Substitutions in a nanobody against a cyanobacterial DUF4258 protein

The target is a DUF4258 domain-containing protein from Cyanophyceae: MEFEFSHHALEESKKRGIPLELVEAVLANPQQVFKQNEAITVYQSQVTFDNGKKYLIRIFMNTMVDPKKIVTLYRTSQIKRYWRVE

The starting nanobody, numbered sequentially rather than by an antibody scheme, is: DVQLVESGGGLVQPGGSLRLSCAASGFTFSDYDMGWFRQAPGKEREFIGAIGWVLGITWYAYSEKGRFTISRDNSKNTLYLQMNSLRPEDTAVYYCAAGDPEYDFEDDVDYWGQGTLVTVSS

The two are predicted to dock like this:
């Protein structure tokens, strides 16, 4: 399966300090994957950063185009909000 | 200069509906989680709900029980609150809020509006 970054997603990765190798690691072995709507699949994992703080890395992939396209991404401490329990 | 300016408040009868707007300027609106709080006379400010910066995913305080709908229009830098089936206990000052998505919105609001009064009375 091939994918590419949108220009916006590359800018967000740099702005938020999320290394591209971390993004690729999450996509290779995501802890959770689910469809947010018909076009967008969310890939997310909890990651502990060097400061000891745990964040949820959320990657939004448009899976209705070929190659698939990372639309945007970010990290957030709002883990309970977005973590699927089922 | 960051500004959040609420509008659309006023007097409405019980069972009525009202749509609040919040016009935002001075920051990149599309990079923020946006939300609404309210404060009734003699009570603490309470969270109503929020809408995320990605895909407009919403979440609400349990107490509103599905009568309120939050939406946003990034092309107009505007946040909305649609309130239906209004009751006298909904009487409050309603506040627009913006927060960095990296942090918990309910605890880490970056910018507040000045509020708009909603009065529900027969």
């Amino acid at each position: 399966m091939e994918f590419e970054f949108s220009h916006h997603a590359l800018e967000e990765s740099k702005k938020r300090g999320i290394p591209l190798e971390l993004v690729e690691a999450v996509l290779a072995n995501p802890q959770q994957v689910f469809k947010q709507n018909e076009a967008i699949t969310v890939y997310q994992s909890q990651v502990t950063f060097d400061n000891g703080k745990k964040y949820l890395i959320r990657i939004f992939m448009n899976t209705m185009v070929d190659p698939k396209k990372i639309v945007t991404l970010y990290r957030t401490s709002q883990i309970k909000r977005y973590w699927r329990v089922e | 200069d960051v500004q959040l300016v609420e509008s659309g408040g006023g007097l409405v009868q019980p069972g009525g509906s009202l749509r609040l707007s919040c016009a935002a300027s001075g920051f990149t609106f599309s990079d923020y989680d946006m939300g609404w709080f309210r404060q009734a006379p003699g009570k603490e400010r309470e969270f109503i709900g929020a809408i995320g910066w990605v895909l407009g995913i919403t979440w609400y305080a349990y107490s509103e029980k599905g009568r309120f709908t939050i939406s946003r229009d990034n092309s107009k830098n505007t946040l909305y609150l649609q309130m239906n089936s209004l009751r006298p206990e909904d009487t409050a000052v309603y506040y627009c809020a913006a927060g960095d998505p990296e942090y918990d919105f309910e605890d880490d609001v970056d910018y507040w509006g000045q509020g708009t009064l909603v009065t529900v009375s027969s």

The nanobody's CDR2 lies against target strands carrying Gln36, Phe60, Thr72 and Tyr74. CDR3 follows the target from Tyr74 through the Ser77–Gln78 loop to helical Arg81, while CDR1 reaches target Lys15 and Gln78. All structures and outcomes here are computed, not measured.

V54F in CDR2 is predicted to impair binding severely. Val54 rests against target Phe60, Thr72 and Tyr74, and with phenylalanine there is no reliable pose. Presumably the loop, as it sits in this design, cannot accommodate the ring.

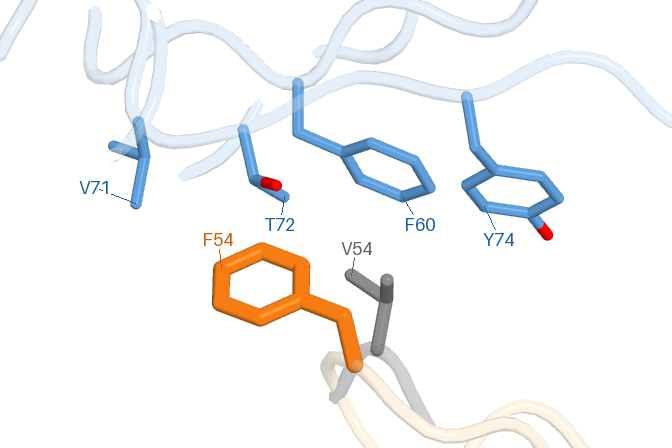
V54F, with the old side chain gray, the new one orange, and target Phe60, Val71, Thr72 and Tyr74 blue. Dashes in these pictures mark polar contacts in a single prediction; only those that persist from model to model count as bonds in the text.

Against the start, V54W with F105Y is predicted to make a poorer binder. Tryptophan adds considerable bulk at the same strand patch, while tyrosine adds a hydroxyl to a CDR3 ring that only grazes target Gln78. The docking is uncertain, and the two effects cannot be separated.

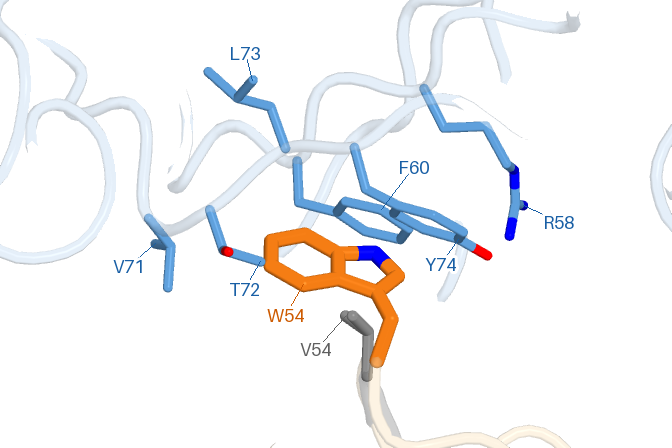
V54W laid onto the earlier pose, near target Phe60, Thr72 and Tyr74.

V54F with Y103G is computed to be strongly unfavorable. Tyr103 in CDR3 hydrogen-bonds to target Gln78 through its backbone. No convincing complex emerges, but V54F alone does the same, so this says little about the glycine.

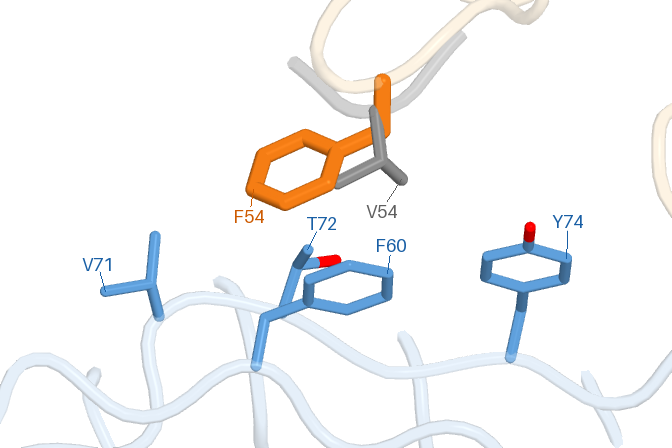
V54F beside target Phe60, Val71, Thr72 and Tyr74.

The E102R plus E106Q variant should bind far less tightly than the start. These CDR3 glutamates form salt bridges with target Arg75 and Arg81, respectively. Reversing one charge and removing the other plausibly explains why the binder finds no settled position.

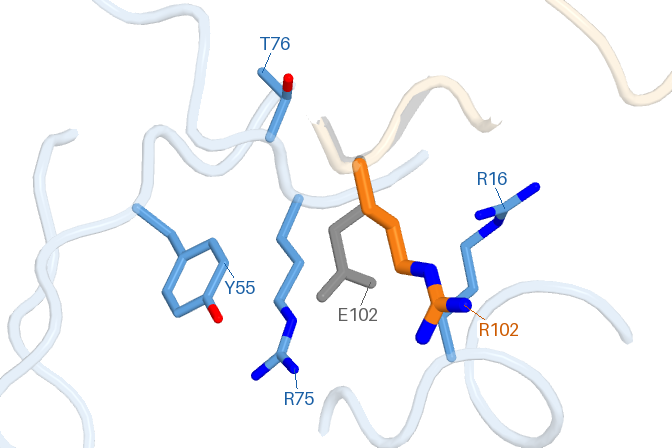
E102R laid onto the earlier pose, near target Arg16, Tyr55, Arg75 and Thr76.

G52D is classed as strongly affinity-enhancing in the prediction and becomes the best design so far. Gly52 in CDR2 has no steady partner, whereas aspartate lightly touches target Arg58 and Tyr82. A carboxylate near arginine may help, though such slight contacts hardly explain so large a gain. Binder Leu55 and Ile57 also lose their packing against target Ile40 and Gln36, respectively, suggesting that the loop shifts.

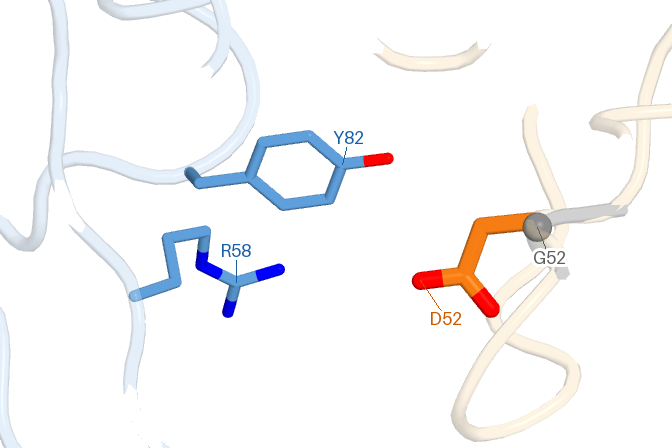
G52D beside target Arg58 and Tyr82.

Y103G, added to the Asp52 design, is predicted to impair binding. The backbone hydrogen bond to target Gln78 survives, so the contacts do not explain the loss. Glycine may make CDR3 more flexible and costlier to hold in place.

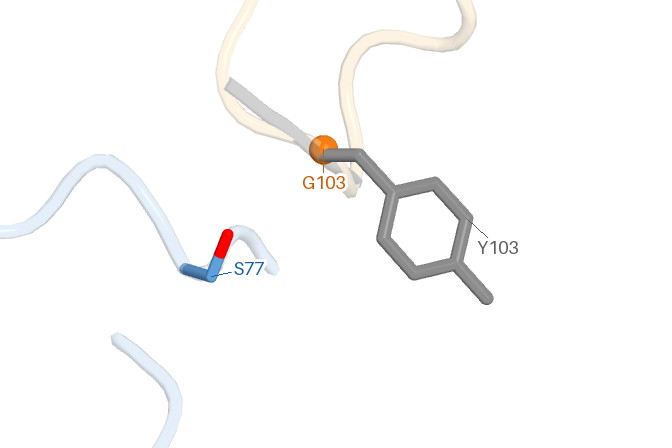
Y103G beside target Ser77.

Against the Asp52 design, V54F is predicted to make a better binder, and it is kept. Valine here touches target Phe60 and Thr72, and phenylalanine also reaches Val71. Binder Asp52 now nestles against target Tyr82 and hydrogen-bonds to it, while binder Trp53 gains target Thr72. The same substitution is damaging with Gly52, so Asp52 apparently seats the loop in a way that suits the ring.

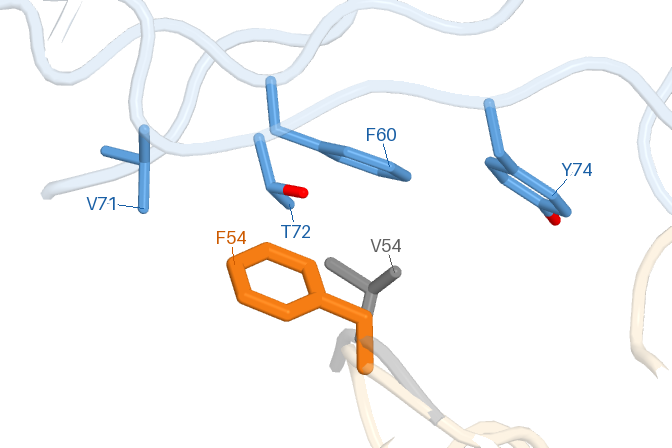
V54F among target Phe60, Val71, Thr72 and Tyr74.

F54M with Y103N is strongly unfavorable for modelled binding. Methionine keeps target Phe60 and Thr72 but loses Val71, and binder Asp52 stops packing against target Tyr82. Asn103 retains the backbone bond to target Gln78. A flexible chain may fill the patch less well than a ring, although either substitution could contribute.

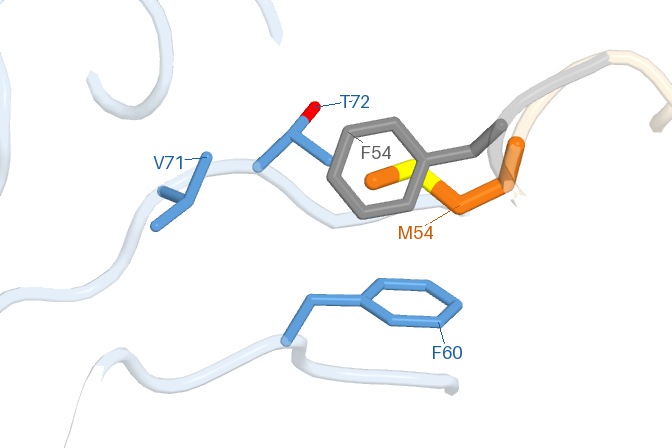
F54M beside target Phe60, Val71 and Thr72.

The P101V variant is expected to bind far less tightly than the best design so far. Pro101 in CDR3 lies against target Tyr74 and makes backbone hydrogen bonds with Thr76 and Gln78. Valine is also hydrophobic yet yields no dependable pose, suggesting that proline's shape and backbone constraint matter.

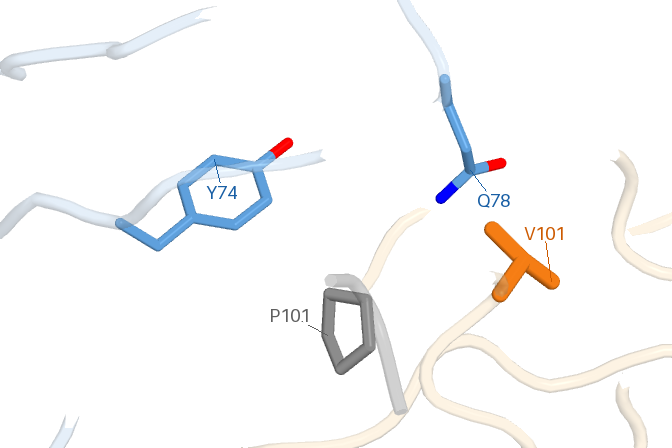
P101V laid onto the earlier pose, near target Tyr74 and Gln78.

P101S with F105N is classed as strongly affinity-reducing in the prediction. Serine removes the ring facing target Tyr74, and asparagine replaces a side chain that only brushes Gln78. The binder's placement becomes uncertain. Losing proline is the likelier cause, though this pair does not isolate it.

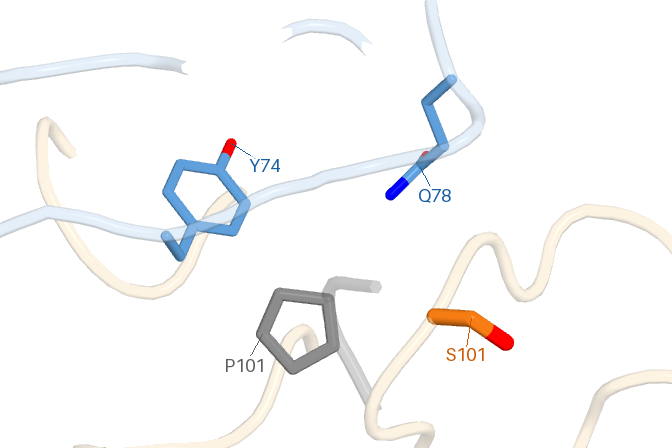
P101S laid onto the earlier pose, near target Tyr74 and Gln78.

W53F in CDR2 hardly moves predicted binding, so Trp53 stays. The smaller ring keeps target Tyr74 but loses Thr72, and binder Asp52 gives up its hydrogen bond and packing with target Tyr82. An aromatic against Tyr74 may be most of what this position needs.

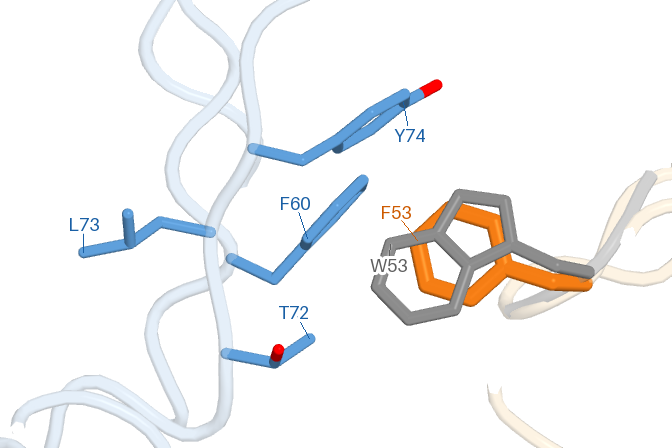
W53F beside target Phe60, Thr72, Leu73 and Tyr74.

Against the best design so far, D104P is predicted to leave a far poorer binder. Asp104 in CDR3 only skims target Ser77 and Gln78 here, although it pairs with Arg81 in the starting design. Proline removes the charge and restricts the backbone, either of which could explain the lack of a credible pose.

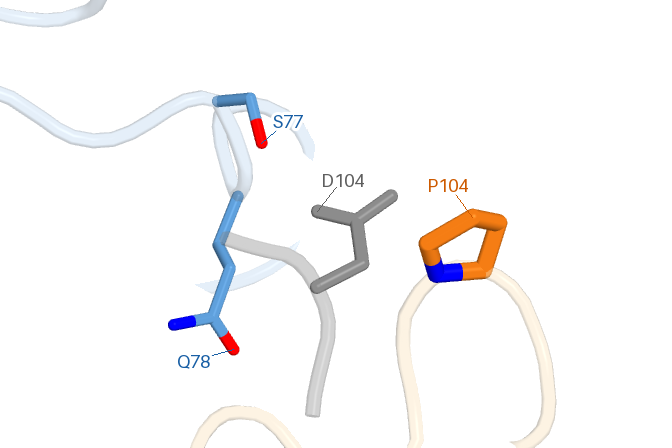
D104P laid onto the earlier pose, near target Ser77 and Gln78.

D33E with F54I is computed to be strongly unfavorable. Asp33 in CDR1 hydrogen-bonds to target Gln78, and the longer glutamate may overshoot. Isoleucine replaces the ring covering target Phe60, Val71 and Thr72. With no trustworthy complex and neither change tested alone, the blame cannot be divided.

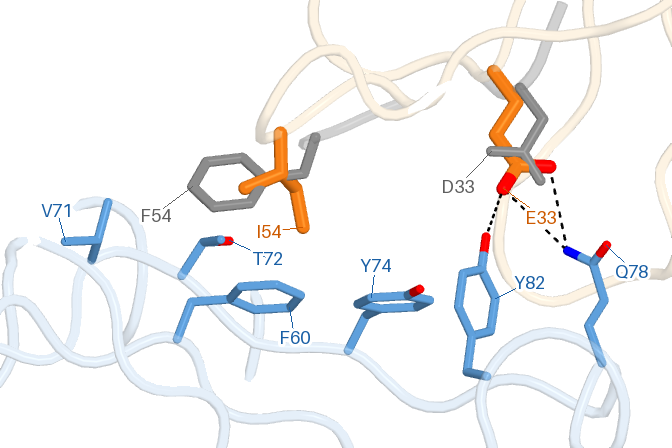
F54I and D33E with target Phe60, Val71, Thr72, Tyr74, Gln78 and Tyr82.

The I57T plus F105M variant is expected to bind more tightly, and both substitutions carry forward. Ile57 in CDR2 grazes target Gln36 and Tyr82, and binder Phe105 grazes target Gln78. Neither replacement makes a steady contact, so the contacts do not explain the gain, and neither earns individual credit.

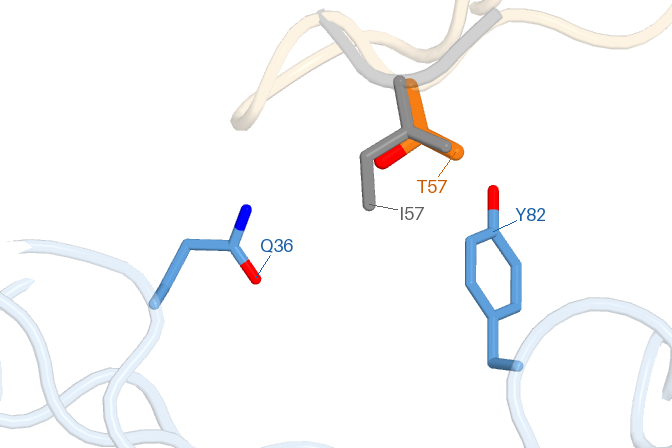
I57T beside target Gln36 and Tyr82.

L55P in CDR2 is classed as about affinity-neutral in the prediction and is not kept. Proline touches target Gln36 and Phe60, as leucine does. Binder Glu102 gains a hydrogen bond to target Tyr55, perhaps offsetting the packing lost by binder Asp52 on target Tyr82 and binder Phe54 on target Val71.

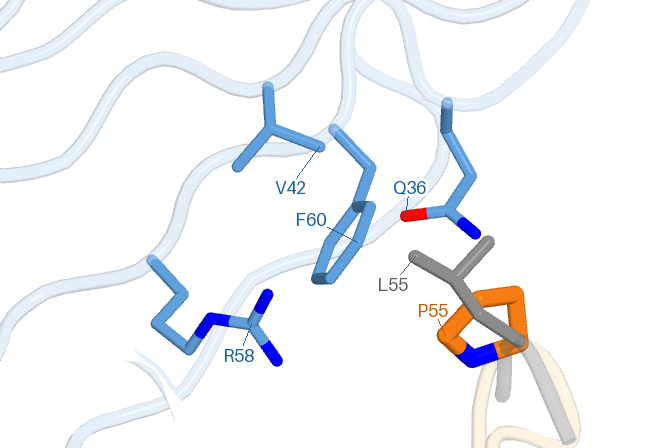
L55P beside target Gln36, Val42, Arg58 and Phe60.

F54L with T57E is predicted to impair binding severely. Leucine misses target Val71, and glutamate only brushes Gln36 and Tyr82. Binder Asp52, Trp53 and Leu55 also lose packing against target Tyr82, Thr72 and Phe60, respectively. CDR2 seems to loosen as a whole, and either substitution could be responsible.

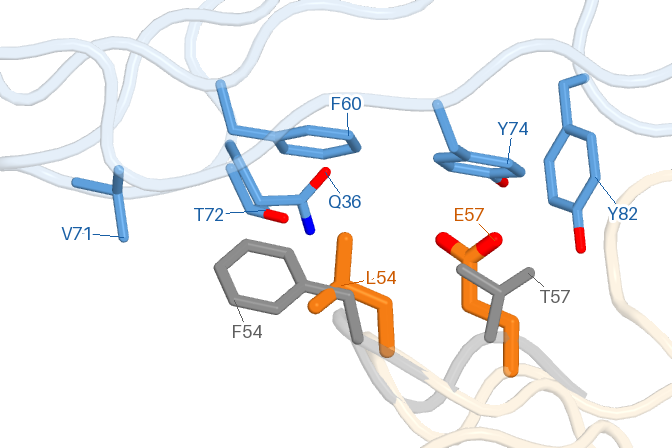
F54L and T57E with target Gln36, Phe60, Val71, Thr72, Tyr74 and Tyr82.

Against the best design so far, F54W is predicted to make a poorer binder. Tryptophan still covers target Phe60, Val71 and Thr72, but binder Asp52 and Leu55 lose their packing against target Tyr82 and Phe60. The larger ring probably keeps its own contacts at its neighbors' expense.

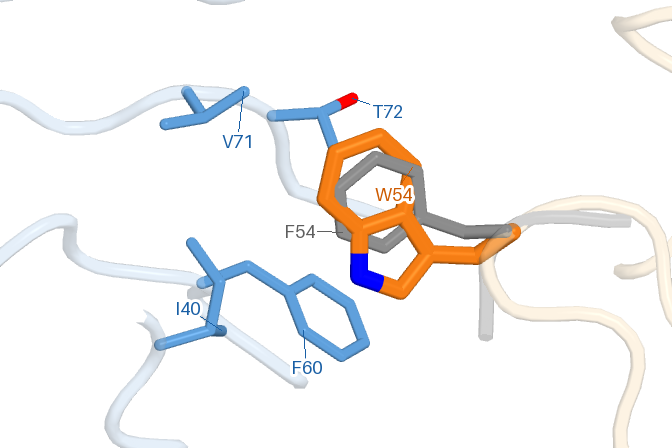
F54W beside target Ile40, Phe60, Val71 and Thr72.

The overall best design carries G52D, V54F, I57T and F105M. Its interface is confidently modelled, and it is predicted to bind far better than the start: DVQLVESGGGLVQPGGSLRLSCAASGFTFSDYDMGWFRQAPGKEREFIGAIDWFLGTTWYAYSEKGRFTISRDNSKNTLYLQMNSLRPEDTAVYYCAAGDPEYDMEDDVDYWGQGTLVTVSS

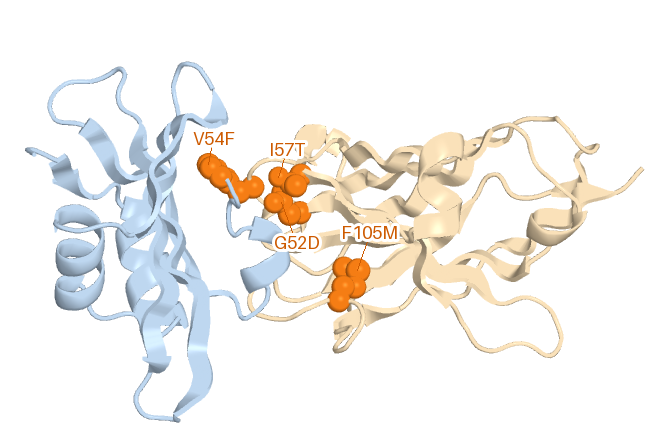
The final complex, with the target pale blue, the binder pale orange, and side chains that differ from the start as orange spheres.

In CDR2, the predictions favor aspartate at 52 near target Arg58 and Tyr82, an aromatic at 53 against target Tyr74, and phenylalanine at 54 across target Phe60, Val71 and Thr72. That phenylalanine helps only once Asp52 is present. Position 55 accepts leucine or proline, and Thr57 and Met105 are favored as a pair.

In CDR3, they favor Pro101 against target Tyr74, tyrosine at 103, and backbone hydrogen bonds along target Thr76 to Gln78. Acidic side chains suit the surrounding positive charges: in the final model, binder Asp31, Asp100, Glu102 and Asp104 pair with target Lys15, Arg16, Arg75 and Arg81, respectively, while binder Asp33 hydrogen-bonds to target Gln78.

The predictions argue against replacing Pro101, and against glycine at 103, proline at 104 or tryptophan at 54. On the evidence of paired substitutions only, they also disfavor trading Phe54 for an aliphatic side chain or giving up the acids at 102 and 106 together.